# Antibody variants against a DUF4625 domain-containing protein

A tyrosine on one of the target's strands lies where the two chains of the starting antibody meet, with hydrophobic heavy-chain residues against it and a light-chain aspartate hydrogen-bonded to it. The target is a DUF4625 domain-containing protein from Flavobacteriaceae, and the binder is an antibody Fv. All structures and outcomes here are computed predictions, and none has been confirmed by experiment.

Target sequence: MKFLKQISVFFLLATAFVSCNDEDPDTDGPTIEITNISDNQEFKFGEDLVMNFMFTDQTGVYEYAYEIYSKDNLPKEFKVNQKLFDLQGYFTEINQIQTVILPEKSTNETYAEGDYLIKVQASDINQIVSTYYKPIRIVYPETQE

Starting design: VH: QVQLQESGPGLVKPSETLSLTCTVSGFSPTSYDIHWVRQAPGKGLEWLGVIIPEGVTLYNTPFTSRLTISVDTSKNQFSLKLSSVTAADTAVYYCARSNDEYFDHWGQGTLVTVSS VL: EIVLTQSPDFQSVTPKEKVTITCRASQSVYKNLHWYQQKPDQSPKLLIKHASILQSGIPSRFSGSGSGTDFTLTINSLEAEDAATYYCQQDYYDPWTFGQGTKLEIK

Co-folded model of the target and the binder:
């Protein structure tokens, strides 16, 4: 998964942008968007969950993290514990692609279906952190062969 | 301009459901997060939970089984319901607005007393 | 859950003195630490956001500093109207949490 980020970084043309402003103190943290997923979009176990993150910040995006967990703390939830990624603050605008493999049903591993959250956090060079939530659903395929 | 106003009964009996309304004006209820915070007499502030415009609710862990936060955007009203109350739920209840960070506006608060 | 520990719990102060209140987080909250003032029988009011940014309409005698785990609210020349309880609050970790409060009284 982290190695796919390295490839995504090659596609991003970095613009070094020095910004000194006090105009937007209450929006100083990065802007976060998942550009390819709609609210409550349904995914199937056994497929890849691809997340296209867009981060922007006038001072530079320093690091980000994501995690995935069930909205209602379901027993046997599928979970991705927080994964942290260093962007070093070189870019004021950057895309990142992360792919999570949603495991297939097996005799030893069955995960709860239902409502899940993708939580994303990103920091700027001033150490201000923004938090973003995307609700999704994850279910097993209707027809199994 | 921006206003939040809590309302509801001041007295609730033990084991019943506490139900409060936060009526907002001066902003769109679909553009900001609304939090509920309470303060027991003589005590500090306690965060209860939030409703985010995407329809996501997040509750503080001790309250996950008893708390429901909801919104009626056509009425500019947010609601809090806390079931199975005890004397420990006696507090001033606030609604507060955020745009993902800090609380920039607060309601005046409403005291709810849980008493036989 | 992140615990915010304020110091002191209570302080009796003389007008025009400099007052320092600290807030320590149990883990780094970066600069996602905010300060509120609450006068008796009133709702809290935002003073300082992102550790050090003064909210519009707040007197310049208030200032904040810090990042990570250690934060400070300073009142550089205390006025009688500053008698209140002060709370720090973090919004980096779920759940959002407040410090236990610092009560300032005028001698």
């Amino acid at each position: 998964m982290k190695f796919l980020k390295q490839i995504s970084v090659f596609f991003l043309l970095a613009t070094a942008f020095v910004s000194c402003n006090d105009e937007d103190p209450d929006t100083d943290g990065p802007t976060i968007e998942i550009t390819n997923i709609s609210d409550n979009q349904e995914f199937k176990f056994g497929e890849d969950l691809v997340m296209n993150f867009m981060f922007t910040d006038q001072t530079g995006v320093y690091e980000y993290a994501y995690e995935i967990y069930s909205k209602d703390n379901l027993p046997k939830e599928f979970k991705v514990n927080q994964k942290l990624f260093d962007l070093q603050g070189y870019f004021t605008e950057i895309n990142q692609i992360q792919t999570v493999i949603l495991p297939e049903k097996s005799t030893n591993e069955t995960y709860a279906e239902g409502d899940y959250l993708i939580k994303v956090q990103a920091s700027d060079i001033n150490q201000i952190v923004s938090t973003y939530y995307k609700p999704i659903r994850i279910v097993y395929p209707e027809t199994q062969e | 301009q921006v206003q939040l106003q809590e309302s509801g009964p001041g007295l609730v009996k033990p084991s019943e459901t506490l139900s409060l309304t936060c009526t907002v004006s001066g902003f769109s209820p679909t553009s900001y997060d609304i939090h509920w915070v309470r303060q027991a007499p003589g005590k500090g502030l306690e965060w209860l939970g939030v409703i985010i415009p995407e329809g996501v609710t997040l509750y503080n862990t001790p309250f996950t089984s008893r708390l429901t936060i909801s919104v009626d955007t056509s009425k500019n009203q947010f609601s809090l319901k806390l079931s199975s109350v005890t004397a420990a739920d006696t507090a001033v209840y606030y609604c507060a607005r955020s745009n993902d960070e800090y609380f920039d506006h607060w309601g005046q608060g409403t005291l709810v007393t849980v008493s036989s | 859950e992140i615990v915010l520990t304020q110091s002191p719990d209570f302080q009796s102060v003389t007008p025009k003195e400099k007052v320092t209140i600290t807030c320590r987080a149990s883990q780094s909250v970066y600069k996602n630490l905010h300060w509120y003032q609450q006068k008796p029988d009133q709702s809290p009011k935002l003073l300082i956001k992102h550790a050090s940014i003064l909210q519009s309409g707040i007197p310049s005698r208030f200032s904040g500093s810090g990042s990570g785990t250690d934060f400070t609210l300073t009142i550089n020349s205390l006025e009688a109207e500053d008698a209140a309880t002060y709370y720090c609050q973090q919004d980096y970790y779920d759940p959002w949490t407040f410090g236990q409060g610092t009560k300032l009284e005028i001698k």

Numbering is sequential along each chain and follows no antibody scheme. Binder residues are marked heavy or light. Each variant is made from, and compared with, the current lead, which is initially the starting design.

## CDR-L1 and CDR-H2 on the target strands

Light K31H changes a CDR-L1 lysine that rests against target Q127 and shares a backbone-to-backbone hydrogen bond with it. Predicted affinity decreases relative to the current lead. The histidine cannot be placed reliably, so the cause is uncertain, but a rigid ring may fit beside the paired backbones less easily than a flexible lysine.

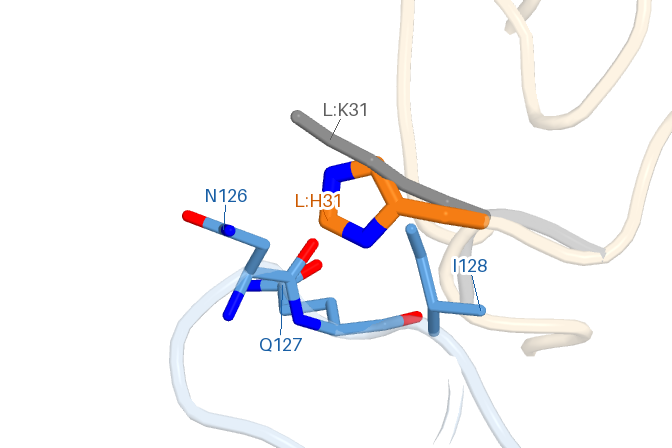
Light K31H is overlaid on the earlier pose, with the old side chain in gray, the new one in orange and target N126, Q127 and I128 in blue. The close-ups each come from a single predicted structure, whose polar contacts are dashed; the description keeps to bonds found in a majority of the models.

Heavy V56Y enlarges a CDR-H2 valine that sits against target L117 and P135. In this variant, modelled recognition of the target is poorer than in the current lead. The position of the new side chain is uncertain. Tyrosine may be too bulky for a hydrophobic patch that accommodates a compact valine.

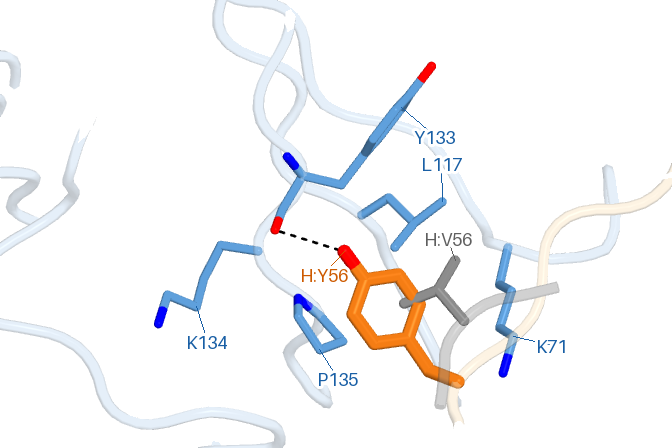
Heavy V56Y is shown with target K71, L117, Y133 and P135.

Heavy L58E puts an acid in place of a leucine that leans on target Y133. In silico, affinity declines relative to the current lead. No dependable placement emerges for the glutamate, though trading hydrophobic contact for a charge beside an aromatic ring is a plausible cost.

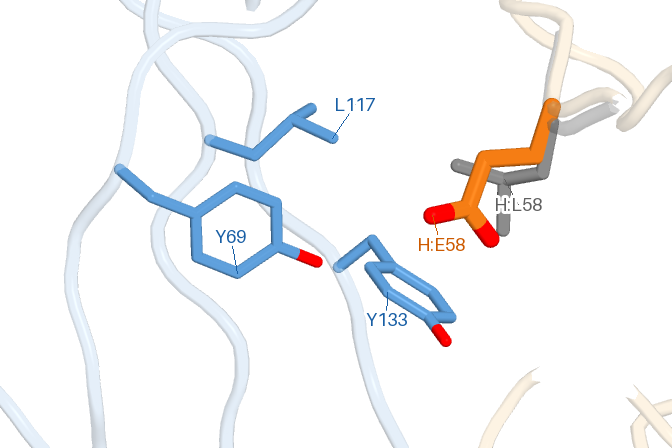
Heavy L58E is overlaid on the earlier pose beside target Y69, L117 and Y133.

Light Y30S removes the CDR-L1 aromatic ring that lies against target V129. The prediction flags a possible affinity loss, and the starting design remains the current lead. The serine's contacts cannot be assigned with confidence, but it is probably too short to cover the valine as tyrosine does.

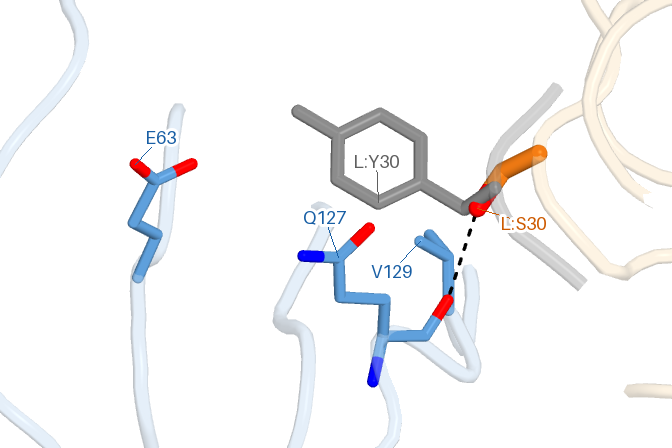
Light Y30S is shown with target E63, Q127 and V129.

## CDR-H3 and CDR-L2 near the acidic loop

Heavy E101H replaces a CDR-H3 glutamate that only grazes target G29, I128, V129 and S130. Predicted affinity increases greatly, and this variant becomes the current lead. The histidine rests on target D28 and hydrogen-bonds to its backbone, while light H50 gains a hydrogen bond to the same residue. Because this target loop carries both D26 and D28, the benefit probably combines the new contacts with removal of a negative charge from an already acidic neighborhood.

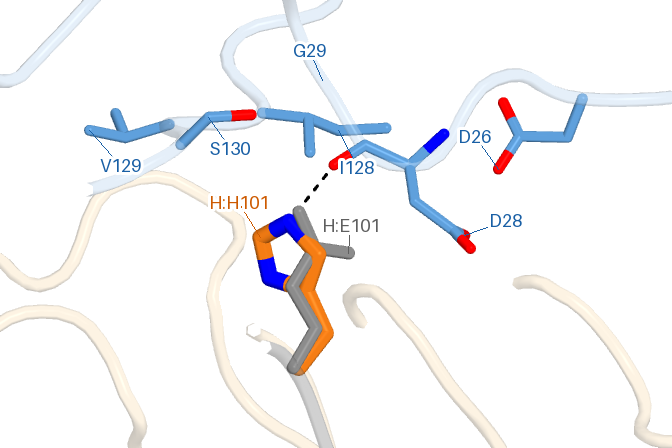
Heavy E101H is shown with target D26, D28, G29 and I128 through S130.

Light I53T puts a smaller, polar residue in place of a CDR-L2 isoleucine that brushes target D26. Modelled recognition is about equal to that of the current lead, and the change is not kept. The threonine contacts target T27, but target D28 loses its packing against heavy H101 and its hydrogen bond with light H50. These shifts along the loop may offset one another.

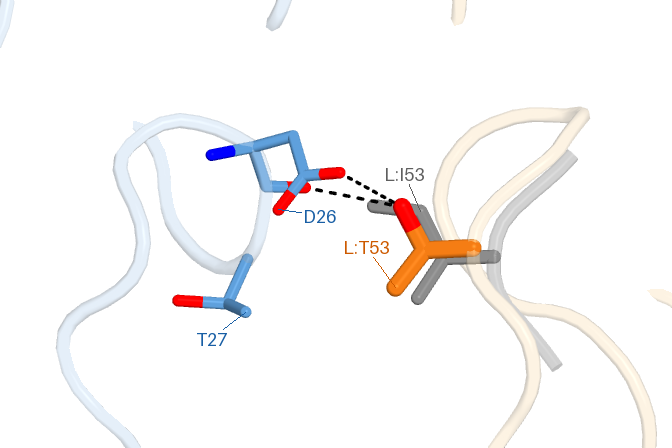
Light I53T is shown beside target D26 and T27.

Heavy D100Q lengthens and neutralizes a CDR-H3 aspartate that hydrogen-bonds to the backbone of target T131. Computed affinity is on par with the current lead, which keeps its aspartate. The glutamine makes only glancing contact with target S130 and T131, while heavy H101 gains a hydrogen bond to target S130. Either the new bond compensates or the original one contributes little.

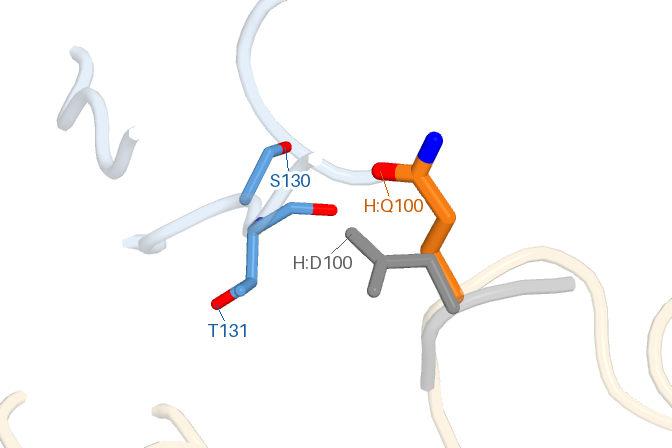
Heavy D100Q is shown beside target S130 and T131.

## CDR-L3 and CDR-H3 along the central strand

Light Y92V shrinks a CDR-L3 tyrosine that contacts target V129 and hydrogen-bonds through its own backbone to target Q121. The prediction flags a possible affinity gain, and the change joins heavy E101H in the current lead. Valine preserves both interactions, while light H50 loses its hydrogen bond to target D28. The contacts do not explain the gain, although they suggest that a small hydrophobic side chain is enough here.

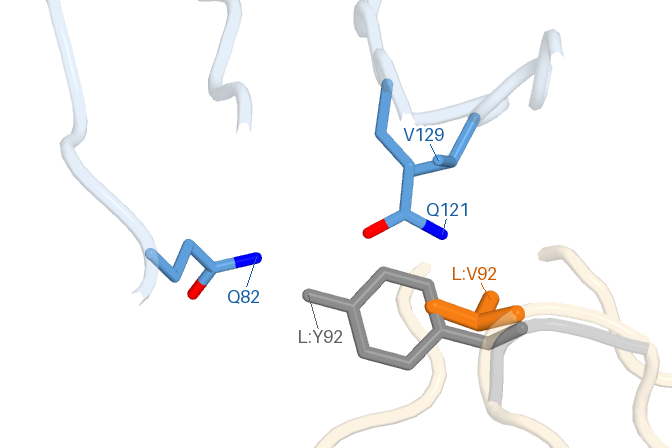
Light Y92V is shown with target Q82, Q121 and V129.

Heavy D100I introduces a branched hydrophobic residue where the aspartate of the current lead touches target T131 and bonds to its backbone. Predicted affinity roughly matches the current lead, so the aspartate stays. The isoleucine lies against target S130 instead. Since its side chain cannot form hydrogen bonds, the bond to target T131 appears dispensable.

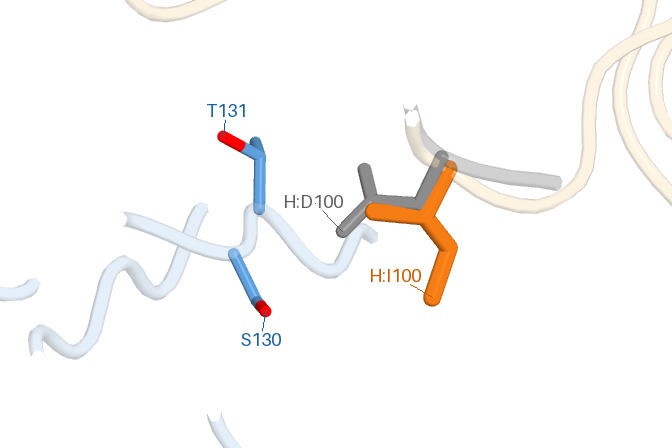
Heavy D100I is shown with target S130 and T131.

## CDR-H2 around target Y133

Heavy I52W places a large aromatic residue where isoleucine meets target Y133. Modelled recognition is poorer than in the current lead, and the isoleucine is retained. Tryptophan still reaches target Y133, but heavy V56 loses contact with target L117. The extra bulk probably disturbs the seating of the neighboring residues without finding a new partner.

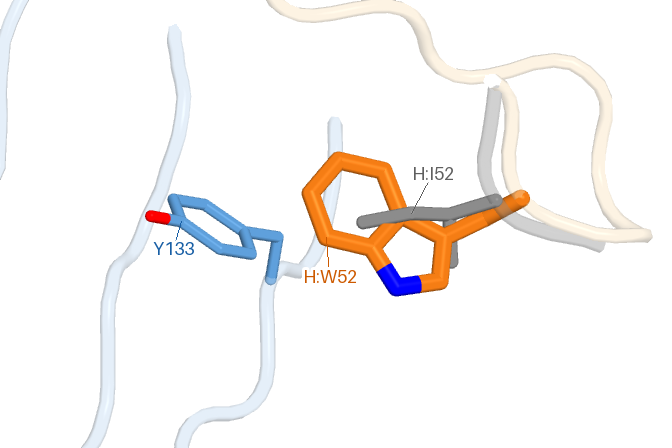
Heavy I52W is shown beside target Y133.

Heavy E54N substitutes a shorter, neutral amide for a glutamate that lies against target D39. In silico, affinity improves, and the change is carried into the current lead. The asparagine hydrogen-bonds to the backbone of target Y133 and rests on target P135. The likely benefit is that contact between two acids gives way to a polar bond with the strand, for which asparagine appears to have a suitable reach.

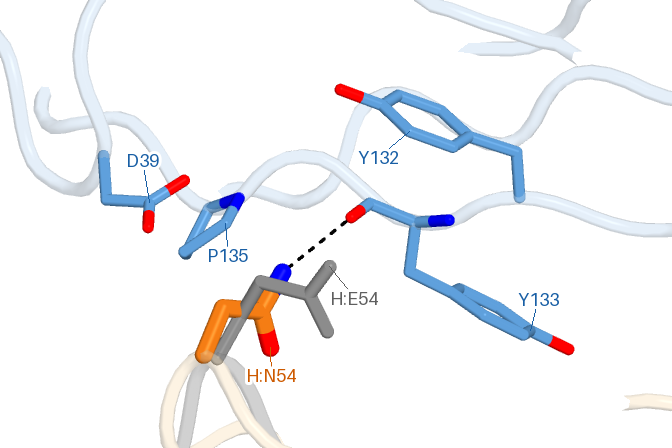
Heavy E54N is shown with target D39, Y132, Y133 and P135.

## CDR-H3 and CDR-L2 between strand and loop

Heavy D100E keeps the charge but lengthens the side chain that bonds to the backbone of target T131. The prediction suggests little or no effect on affinity, and the current lead stands. The glutamate only skims target S130 and T131, and target D28 loses its hydrogen bond with heavy Y102 and its contact with light H50. With glutamine, isoleucine and glutamate all comparable to aspartate, this position seems to demand neither a particular charge nor a particular shape.

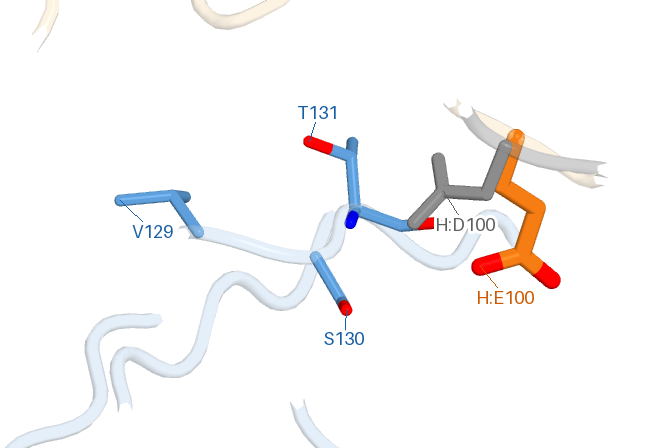
Heavy D100E is shown with target V129, S130 and T131.

Heavy Y102H replaces the CDR-H3 tyrosine that hydrogen-bonds to target D28. Predicted affinity is about level with the current lead, and the change is not adopted. The histidine holds no consistent contact with the target. Target D28 gains a salt bridge with light K49, but it also lies near the like charge of heavy D100 and loses packing against heavy H101 and light H50. Heavy D100 gives up its bond to target T131 as well. The salt bridge may balance these losses.

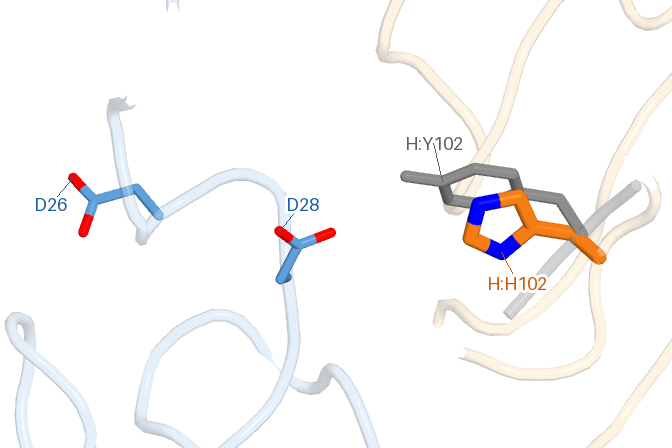
Heavy Y102H is shown beside target D26 and D28.

Light H50V exchanges a CDR-L2 histidine that touches target D28 and I128 for a small hydrophobic residue. Modelled recognition is essentially equal to that of the current lead, which keeps the histidine. Valine maintains contact with target I128, and both it and light K49 meet target T27. Target D28 loses its packing against heavy H101 and its bond with heavy Y102. The acidic loop thus appears to accept several contact arrangements of similar value.

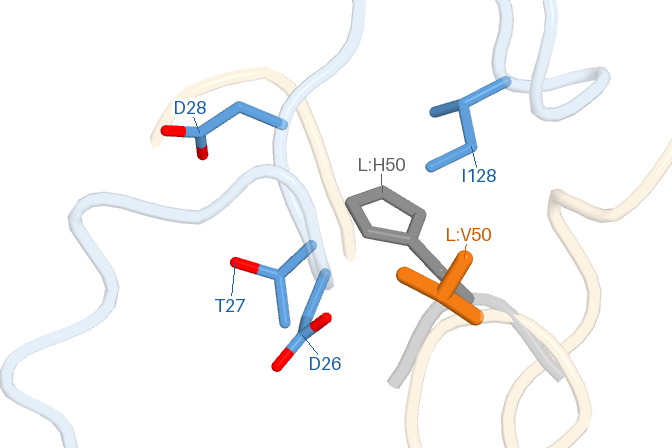
Light H50V is shown with target D26, T27, D28 and I128.

## The tip of CDR-H2

Heavy N54L puts a nonpolar residue of similar size in place of the asparagine that bonds to the backbone of target Y133 and touches target P135. Computed affinity declines relative to the current lead, so the asparagine stays. Leucine lies against target D39, as glutamate does in the starting design. Heavy V56 loses contact with target Y133, and heavy H101 and light H50 no longer rest on target D28. Since asparagine outranks both an acidic and a nonpolar residue, its hydrogen bond probably matters beyond the simple absence of charge.

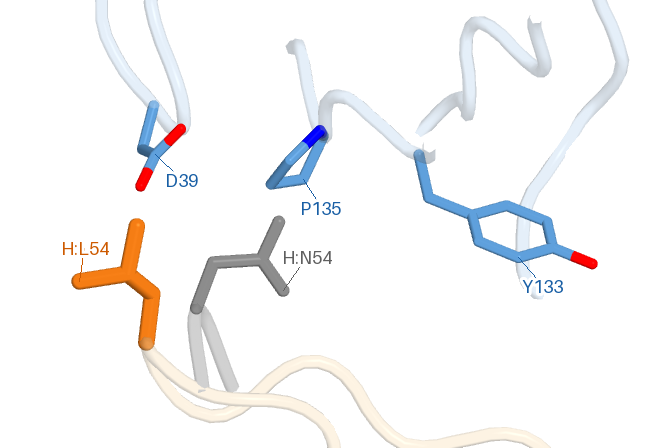
Heavy N54L is shown with target D39, Y133 and P135.

## The whole interface

The best design of the series is heavy E54N + heavy E101H + light Y92V. Its predicted binding is far better than that of the starting design, and its interface is modelled with confidence.

Final design: VH: QVQLQESGPGLVKPSETLSLTCTVSGFSPTSYDIHWVRQAPGKGLEWLGVIIPNGVTLYNTPFTSRLTISVDTSKNQFSLKLSSVTAADTAVYYCARSNDHYFDHWGQGTLVTVSS VL: EIVLTQSPDFQSVTPKEKVTITCRASQSVYKNLHWYQQKPDQSPKLLIKHASILQSGIPSRFSGSGSGTDFTLTINSLEAEDAATYYCQQDVYDPWTFGQGTKLEIK

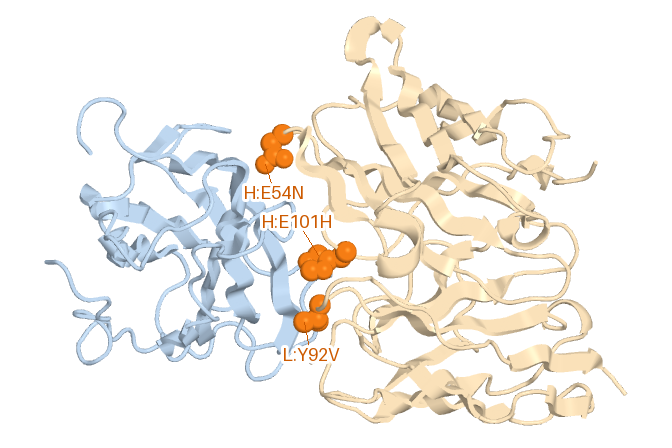
The final complex is shown with the target in pale blue, the binder in pale orange and the side chains changed by heavy E54N + heavy E101H + light Y92V as orange spheres.

On target L117, Y133 and P135, the predictions favor aliphatic side chains of modest size at heavy I52, V56 and L58, with a short amide at heavy N54 bonding to the strand backbone. Around target V129, they favor an aromatic ring at light Y30 and a compact valine at light 92, with lysine preferred to histidine at light 31. Light N32 bonds to the backbone of target V129, and light D94 pairs with target K119 and Y133, but no variant tests either position.

Beside the acidic loop, the largest predicted gain comes from histidine in place of glutamate at heavy 101. Heavy 100 and 102 and light 50 and 53 tolerate the changes tried. The predictions disfavor glutamate at heavy 54, 58 and 101, leucine at heavy 54, serine at light 30, and bulky aromatic residues at heavy 52 and 56.